Q: A phenylalanine on one of the target's strands lies amid a hydrophobic patch bordered by charged side chains. The target is a bacterial HypC/HybG/HupF family hydrogenase formation chaperone, and the binder is a 94-residue helical minibinder.

Target sequence: MDNKNSMCLAIPGKIIKLNGMEALIEYPGENRKAFLGDDVKAKLGDYVLVQMGVVIRKLTSRQAKASLQAWTKPQDNLPVTTT

Starting binder: SDYFERVERVFDELMAGHSEEERRLFRKTLRLLRRPMSRESLLDFMEEFVRDASEHLSEEIRRLFRELVREARGASPEGIRKIFVALLIIIFLQ

How do they meet?

A: Every structure and outcome here is a computational prediction, with nothing measured. That phenylalanine is target F35, and the patch includes M21, L36, M52 and V54. The binder covers it mainly with helices 2 and 3 and the loop between them. Each mutant is compared with the reference, the best design so far, initially the starting binder.

Q: Binder E21, in helix 2, only grazes target Q51. Is the target predicted to be bound less tightly after E21G?

A: No, about equally tightly, so the reference stays. The glycine has no lasting contact. Binder D52 gains a salt bridge to target R32, while binder K28 stops packing against target V54. The glutamate seems to contribute little.

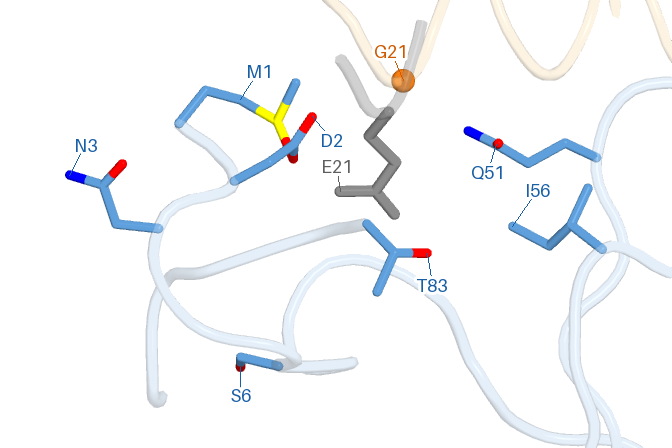
E21G near target residues including Q51 and I56, with the old side chain gray, the new one orange and the target's residues blue. In every panel, a dashed line is a polar contact in that particular model; the discussion ignores those that don't recur across predictions.

Q: Binder E22, next along, has no stable contact with the target. What's the predicted binding outcome of E22T?

A: No meaningful shift, and it is not kept. The threonine rests against target M1, but a chain terminus is often mobile and probably offers little grip.

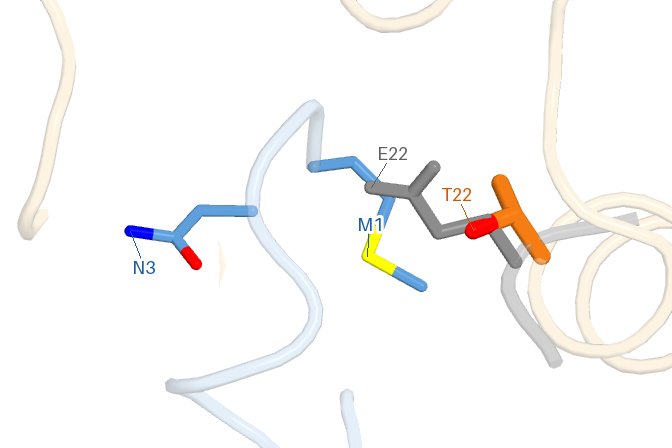
E22T with target M1 and N3.

Q: Binder I91, in helix 5, just brushes target M52. Is the I91Y mutant expected to be a better binder than the reference?

A: Yes, far better in the predictions, and it becomes the reference. The tyrosine packs against M52, binder F45 now contacts target G53, and binder D52 forms a salt bridge with target R32. The longer aromatic side chain likely covers a methionine that isoleucine could hardly reach. That salt bridge also appears with E21G, so it is unlikely to explain the gain alone.

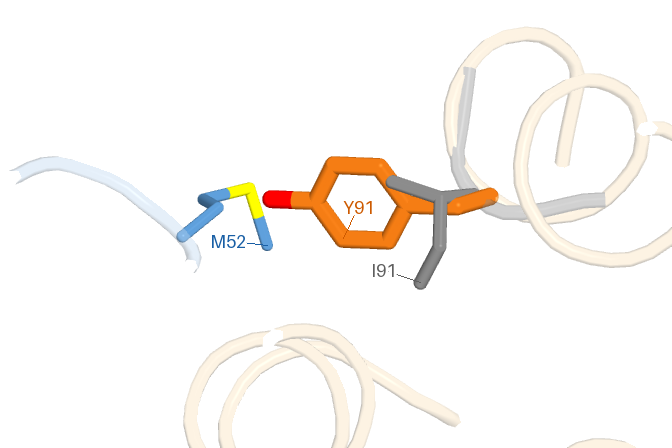
I91Y with target M52.

Q: Binder F45, in helix 3, lies against target F35, G53 and V54. Would swapping the reference for the F45Y mutant improve predicted binding?

A: No, it is a setback and is dropped. The ring keeps F35 and G53 but loses V54, as does binder L25. Binder R35 gains a hydrogen bond to the backbone of target L36. The added hydroxyl probably fits poorly in this nonpolar spot and shifts the packing.

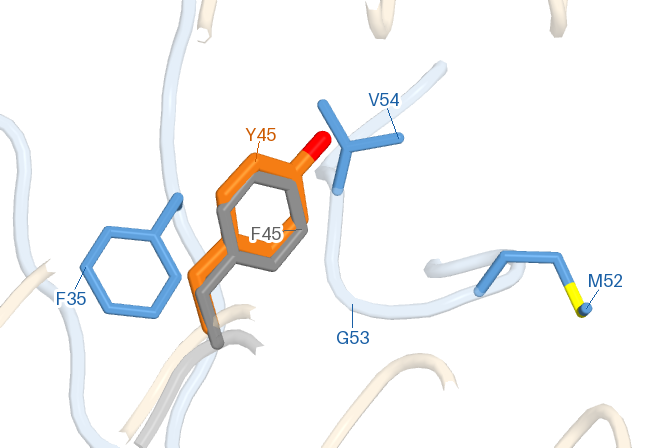
F45Y among target F35, M52, G53 and V54.

Q: Binder E60, in helix 4, makes no steady contact with the target. Does E60R damage the modelled interface?

A: No, it likely benefits binding, and the reference now carries I91Y/E60R. The arginine makes no steady contact either, so the contacts do not explain the gain. An effect on overall charge or on the binder's own helices is possible.

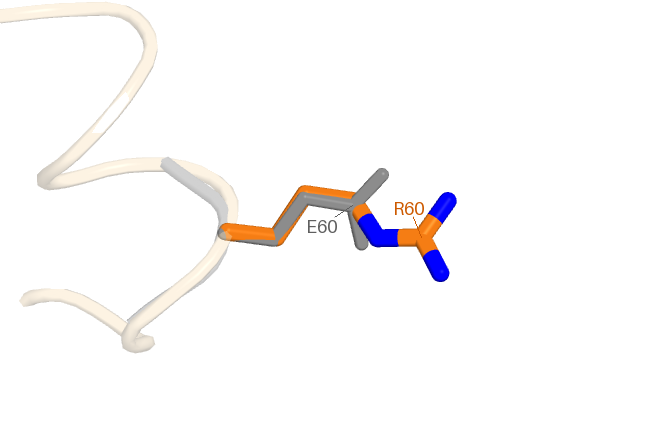
E60R, with the old binder laid onto the new pose and no target residue close enough to draw.

Q: Binder R39, in helix 3, also has no lasting target contact. Does R39A loosen the predicted hold?

A: No, it is about as tight, and the reference is unchanged. Alanine does not engage the target either, which suggests this charge is dispensable.

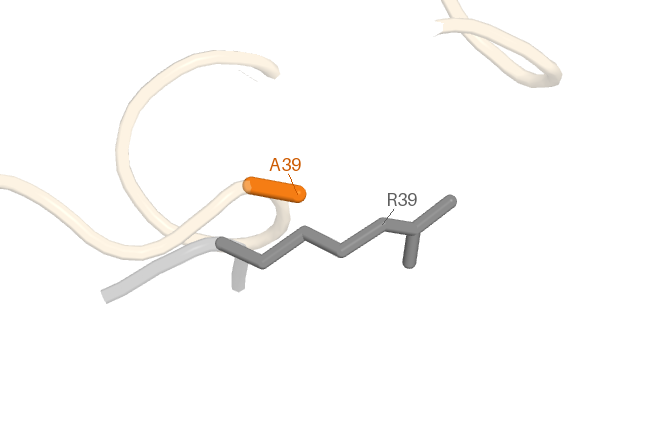
R39A, with no target residue near enough to show.

Q: Binder H56, later in helix 3, has no regular partner on the target. What is the computed outcome of H56Q?

A: No real change, so the histidine stays. Glutamine finds no partner either, as might be expected of a polar exchange outside the contact surface.

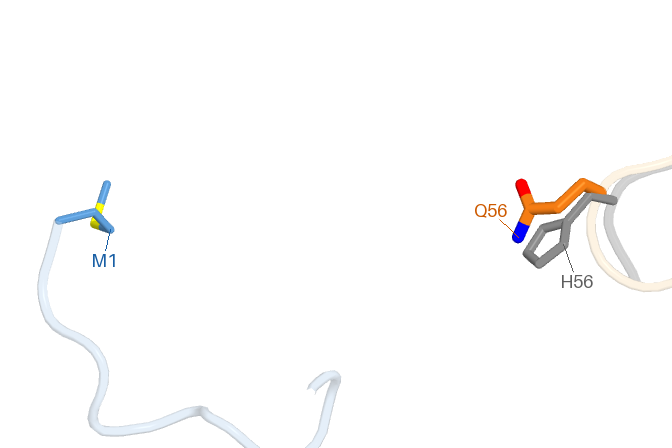
H56Q with target M1.

Q: Binder L32, in helix 2, nestles among target M21, F35, L36 and V54. Is the L32F mutant predicted to be the better binder?

A: No, a far poorer one, and it is discarded. The complex has no reliable predicted arrangement, so new contacts cannot be read from it. Phenylalanine is hydrophobic too, but its broad, rigid ring probably cannot fit the space that leucine fills.

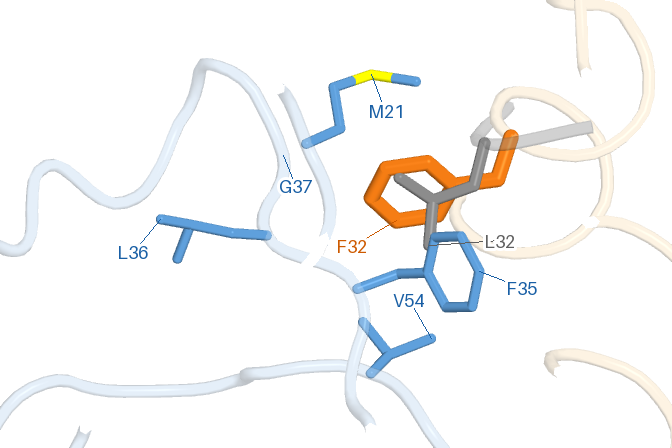
L32F with target M21, F35, L36, G37 and V54.

Q: Binder E48, in helix 3, forms a salt bridge with target R32 and leans on target K33. Would moving to E48Q improve predicted binding?

A: No, it is a large setback, and E48 stays. Glutamine still packs against K33, but the salt bridge disappears, along with the contact between binder F45 and target G53. The two side chains are nearly the same shape, which points to the negative charge as what matters beside these basic residues.

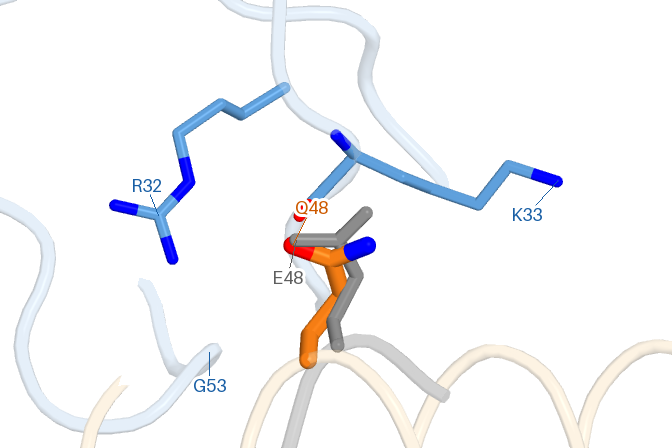
E48Q with target R32, K33 and G53.

Q: Back at binder E22, which has no stable target contact, does E22D harm the interface?

A: No, predicted binding holds, and the reference stands. Aspartate only skims target N3. As with threonine, a contact near the target's N-terminus seems to count for little.

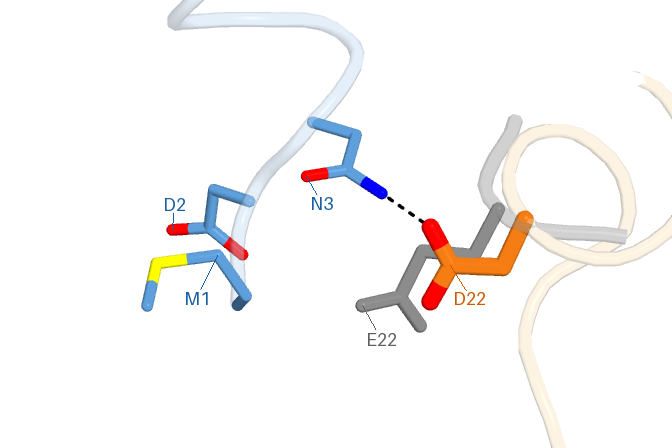
E22D with target M1, D2 and N3.

Q: Binder L32 sits against target M21, F35, L36 and V54. Is the target expected to be bound less tightly after L32R?

A: Yes, far less tightly, and leucine is retained. Again the binder cannot be placed with confidence. Arginine would push a long, charged side chain into a nonpolar hollow. Taken with L32F, this suggests that the position needs both modest size and hydrophobic character.

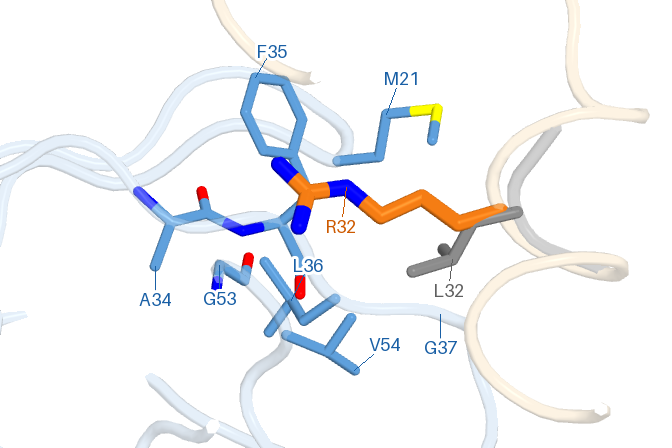
L32R laid onto the earlier design's pose, with target residues including M21, F35, L36 and V54.

Q: Binder T29, in helix 2, lightly touches target V54. What is the predicted result of T29Y?

A: A large reduction in binding, so it is left behind. The tyrosine packs against V54 and hydrogen bonds to the backbone of target Q51 and M52. However, binder L25 loses target M52 and V54, and binder F45 loses target G53. The big ring probably wedges into a close-fitting region, displacing packing worth more than its own contacts.

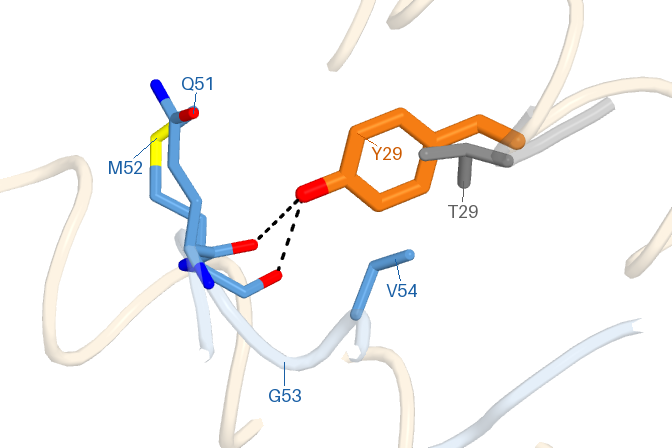
T29Y with target Q51, M52, G53 and V54.

Q: Binder S41, early in helix 3, hydrogen bonds to target E22. Does the S41Y mutant come out as a better binder than the reference?

A: No, it is predicted to be much poorer and is not adopted. No trustworthy binding pose emerges. Tyrosine also has a hydroxyl, but holds it much farther from the backbone, so it likely misses the glutamate and crowds the target's strands.

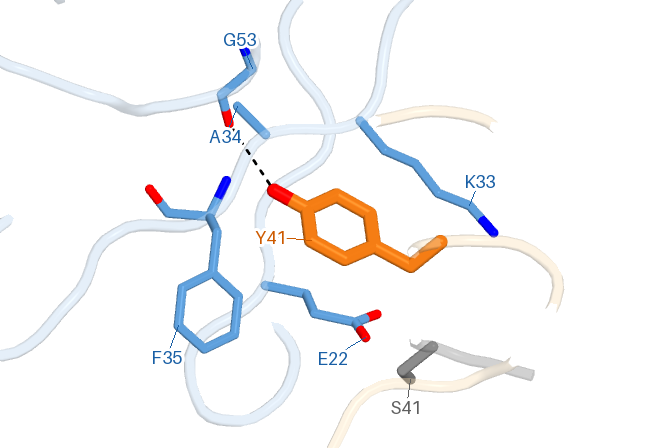
S41Y with target E22, K33, A34, F35 and G53.

Q: Binder H56 has no steady hold on the target. Would replacing the reference with the H56D mutant be an improvement?

A: No, the prediction is a lateral change, and the reference remains. Aspartate, like glutamine, forms no lasting contact, so the position appears tolerant of different polar residues.

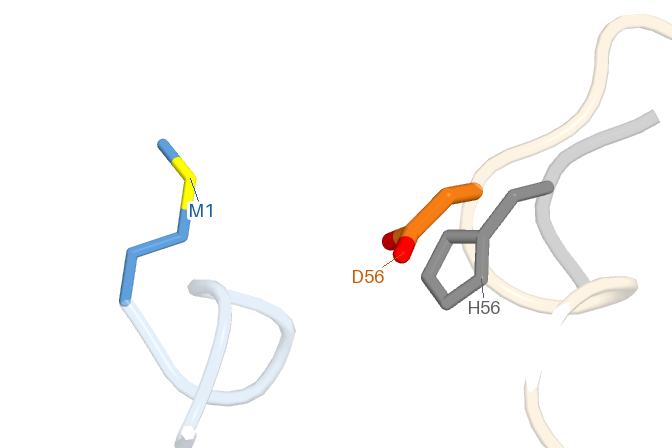
H56D with target M1.

Q: Binder R51, in helix 3, now forms a salt bridge with target E30 and packs against target R32, despite their like charges. Does R51P damage the interface?

A: Yes, predicted binding suffers, and arginine stays. Proline keeps none of those contacts. Binder D52 also loses its salt bridge to target R32, and binder F45 comes away from target G53. Proline lacks the backbone NH that a helix relies on, so distortion may add to the cost of the missing side chain.

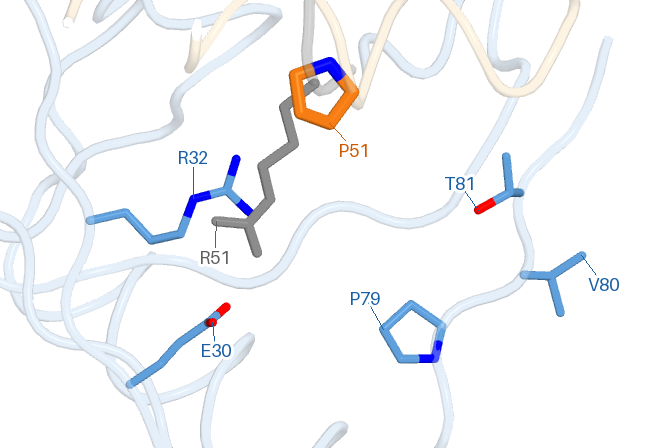
R51P with target E30, R32, P79, V80 and T81.

Q: Binder E48 pairs with target R32 and rests on target K33. Is the modelled binding less tight after E48A?

A: Yes, less tight, so it is not carried forward. Alanine only grazes target K33, M52 and G53. The salt bridge to R32 goes, as do the link from binder R51 to target E30 and the packing of binder F45 on target G53. Both neutral replacements fare worse than glutamate, supporting a role for its charge, though the contacts do not explain why glutamine costs more than alanine.

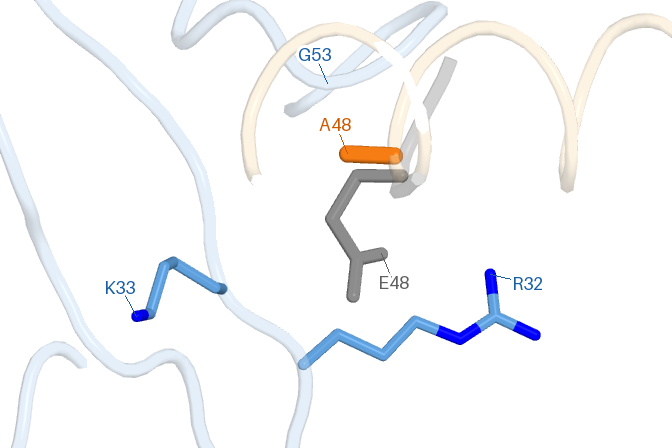
E48A with target R32, K33 and G53.

Q: Which design is best overall?

A: The I91Y/E60R mutant, which has a confidently modelled interface and is predicted to bind far better than the starting binder.

Final binder: SDYFERVERVFDELMAGHSEEERRLFRKTLRLLRRPMSRESLLDFMEEFVRDASEHLSERIRRLFRELVREARGASPEGIRKIFVALLIIYFLQ

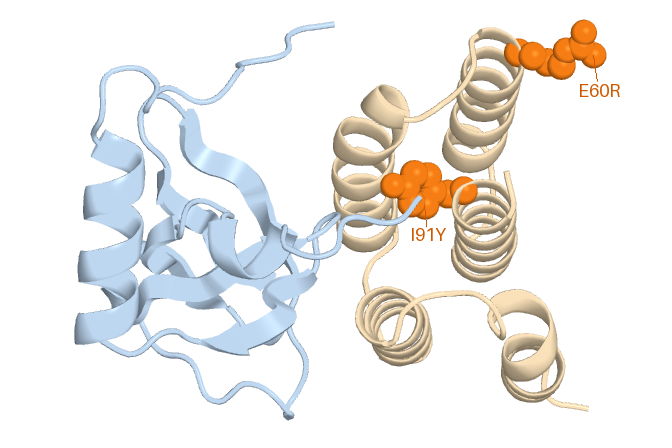
The whole final complex, with the target pale blue, the binder pale orange and the side chains that differ from the start as orange spheres.

Q: What does this target want from a binder?

A: The predictions favor a closely fitted hydrophobic center. That means leucine at binder position 32, against target M21, F35, L36 and V54, and phenylalanine at binder position 45, against target F35, G53 and V54. Binder L25, M37 and F49 extend this surface, though no mutant tests them. At the edge, a tyrosine at binder position 91 is favored for reaching target M52.

Around that center, they favor matched polar partners: a small hydrogen bond donor at binder position 41 for target E22, an acid at binder position 48 for target R32, and arginine at binder position 51 for target E30. Binder K28, D44 and D52 form salt bridges with target D39, K33 and R32 respectively, also untested. Binder R60 helps for reasons the contacts leave open, while binder positions 21, 22, 39 and 56 tolerate the mutations tried.

The predictions argue against bulky rings at binder positions 29, 32 and 41, a charge at 32, a hydroxyl on the ring at 45, a neutral residue at 48 and proline at 51. A larger side chain seems to pay where it reaches uncovered surface, and to cost where the fit is already close.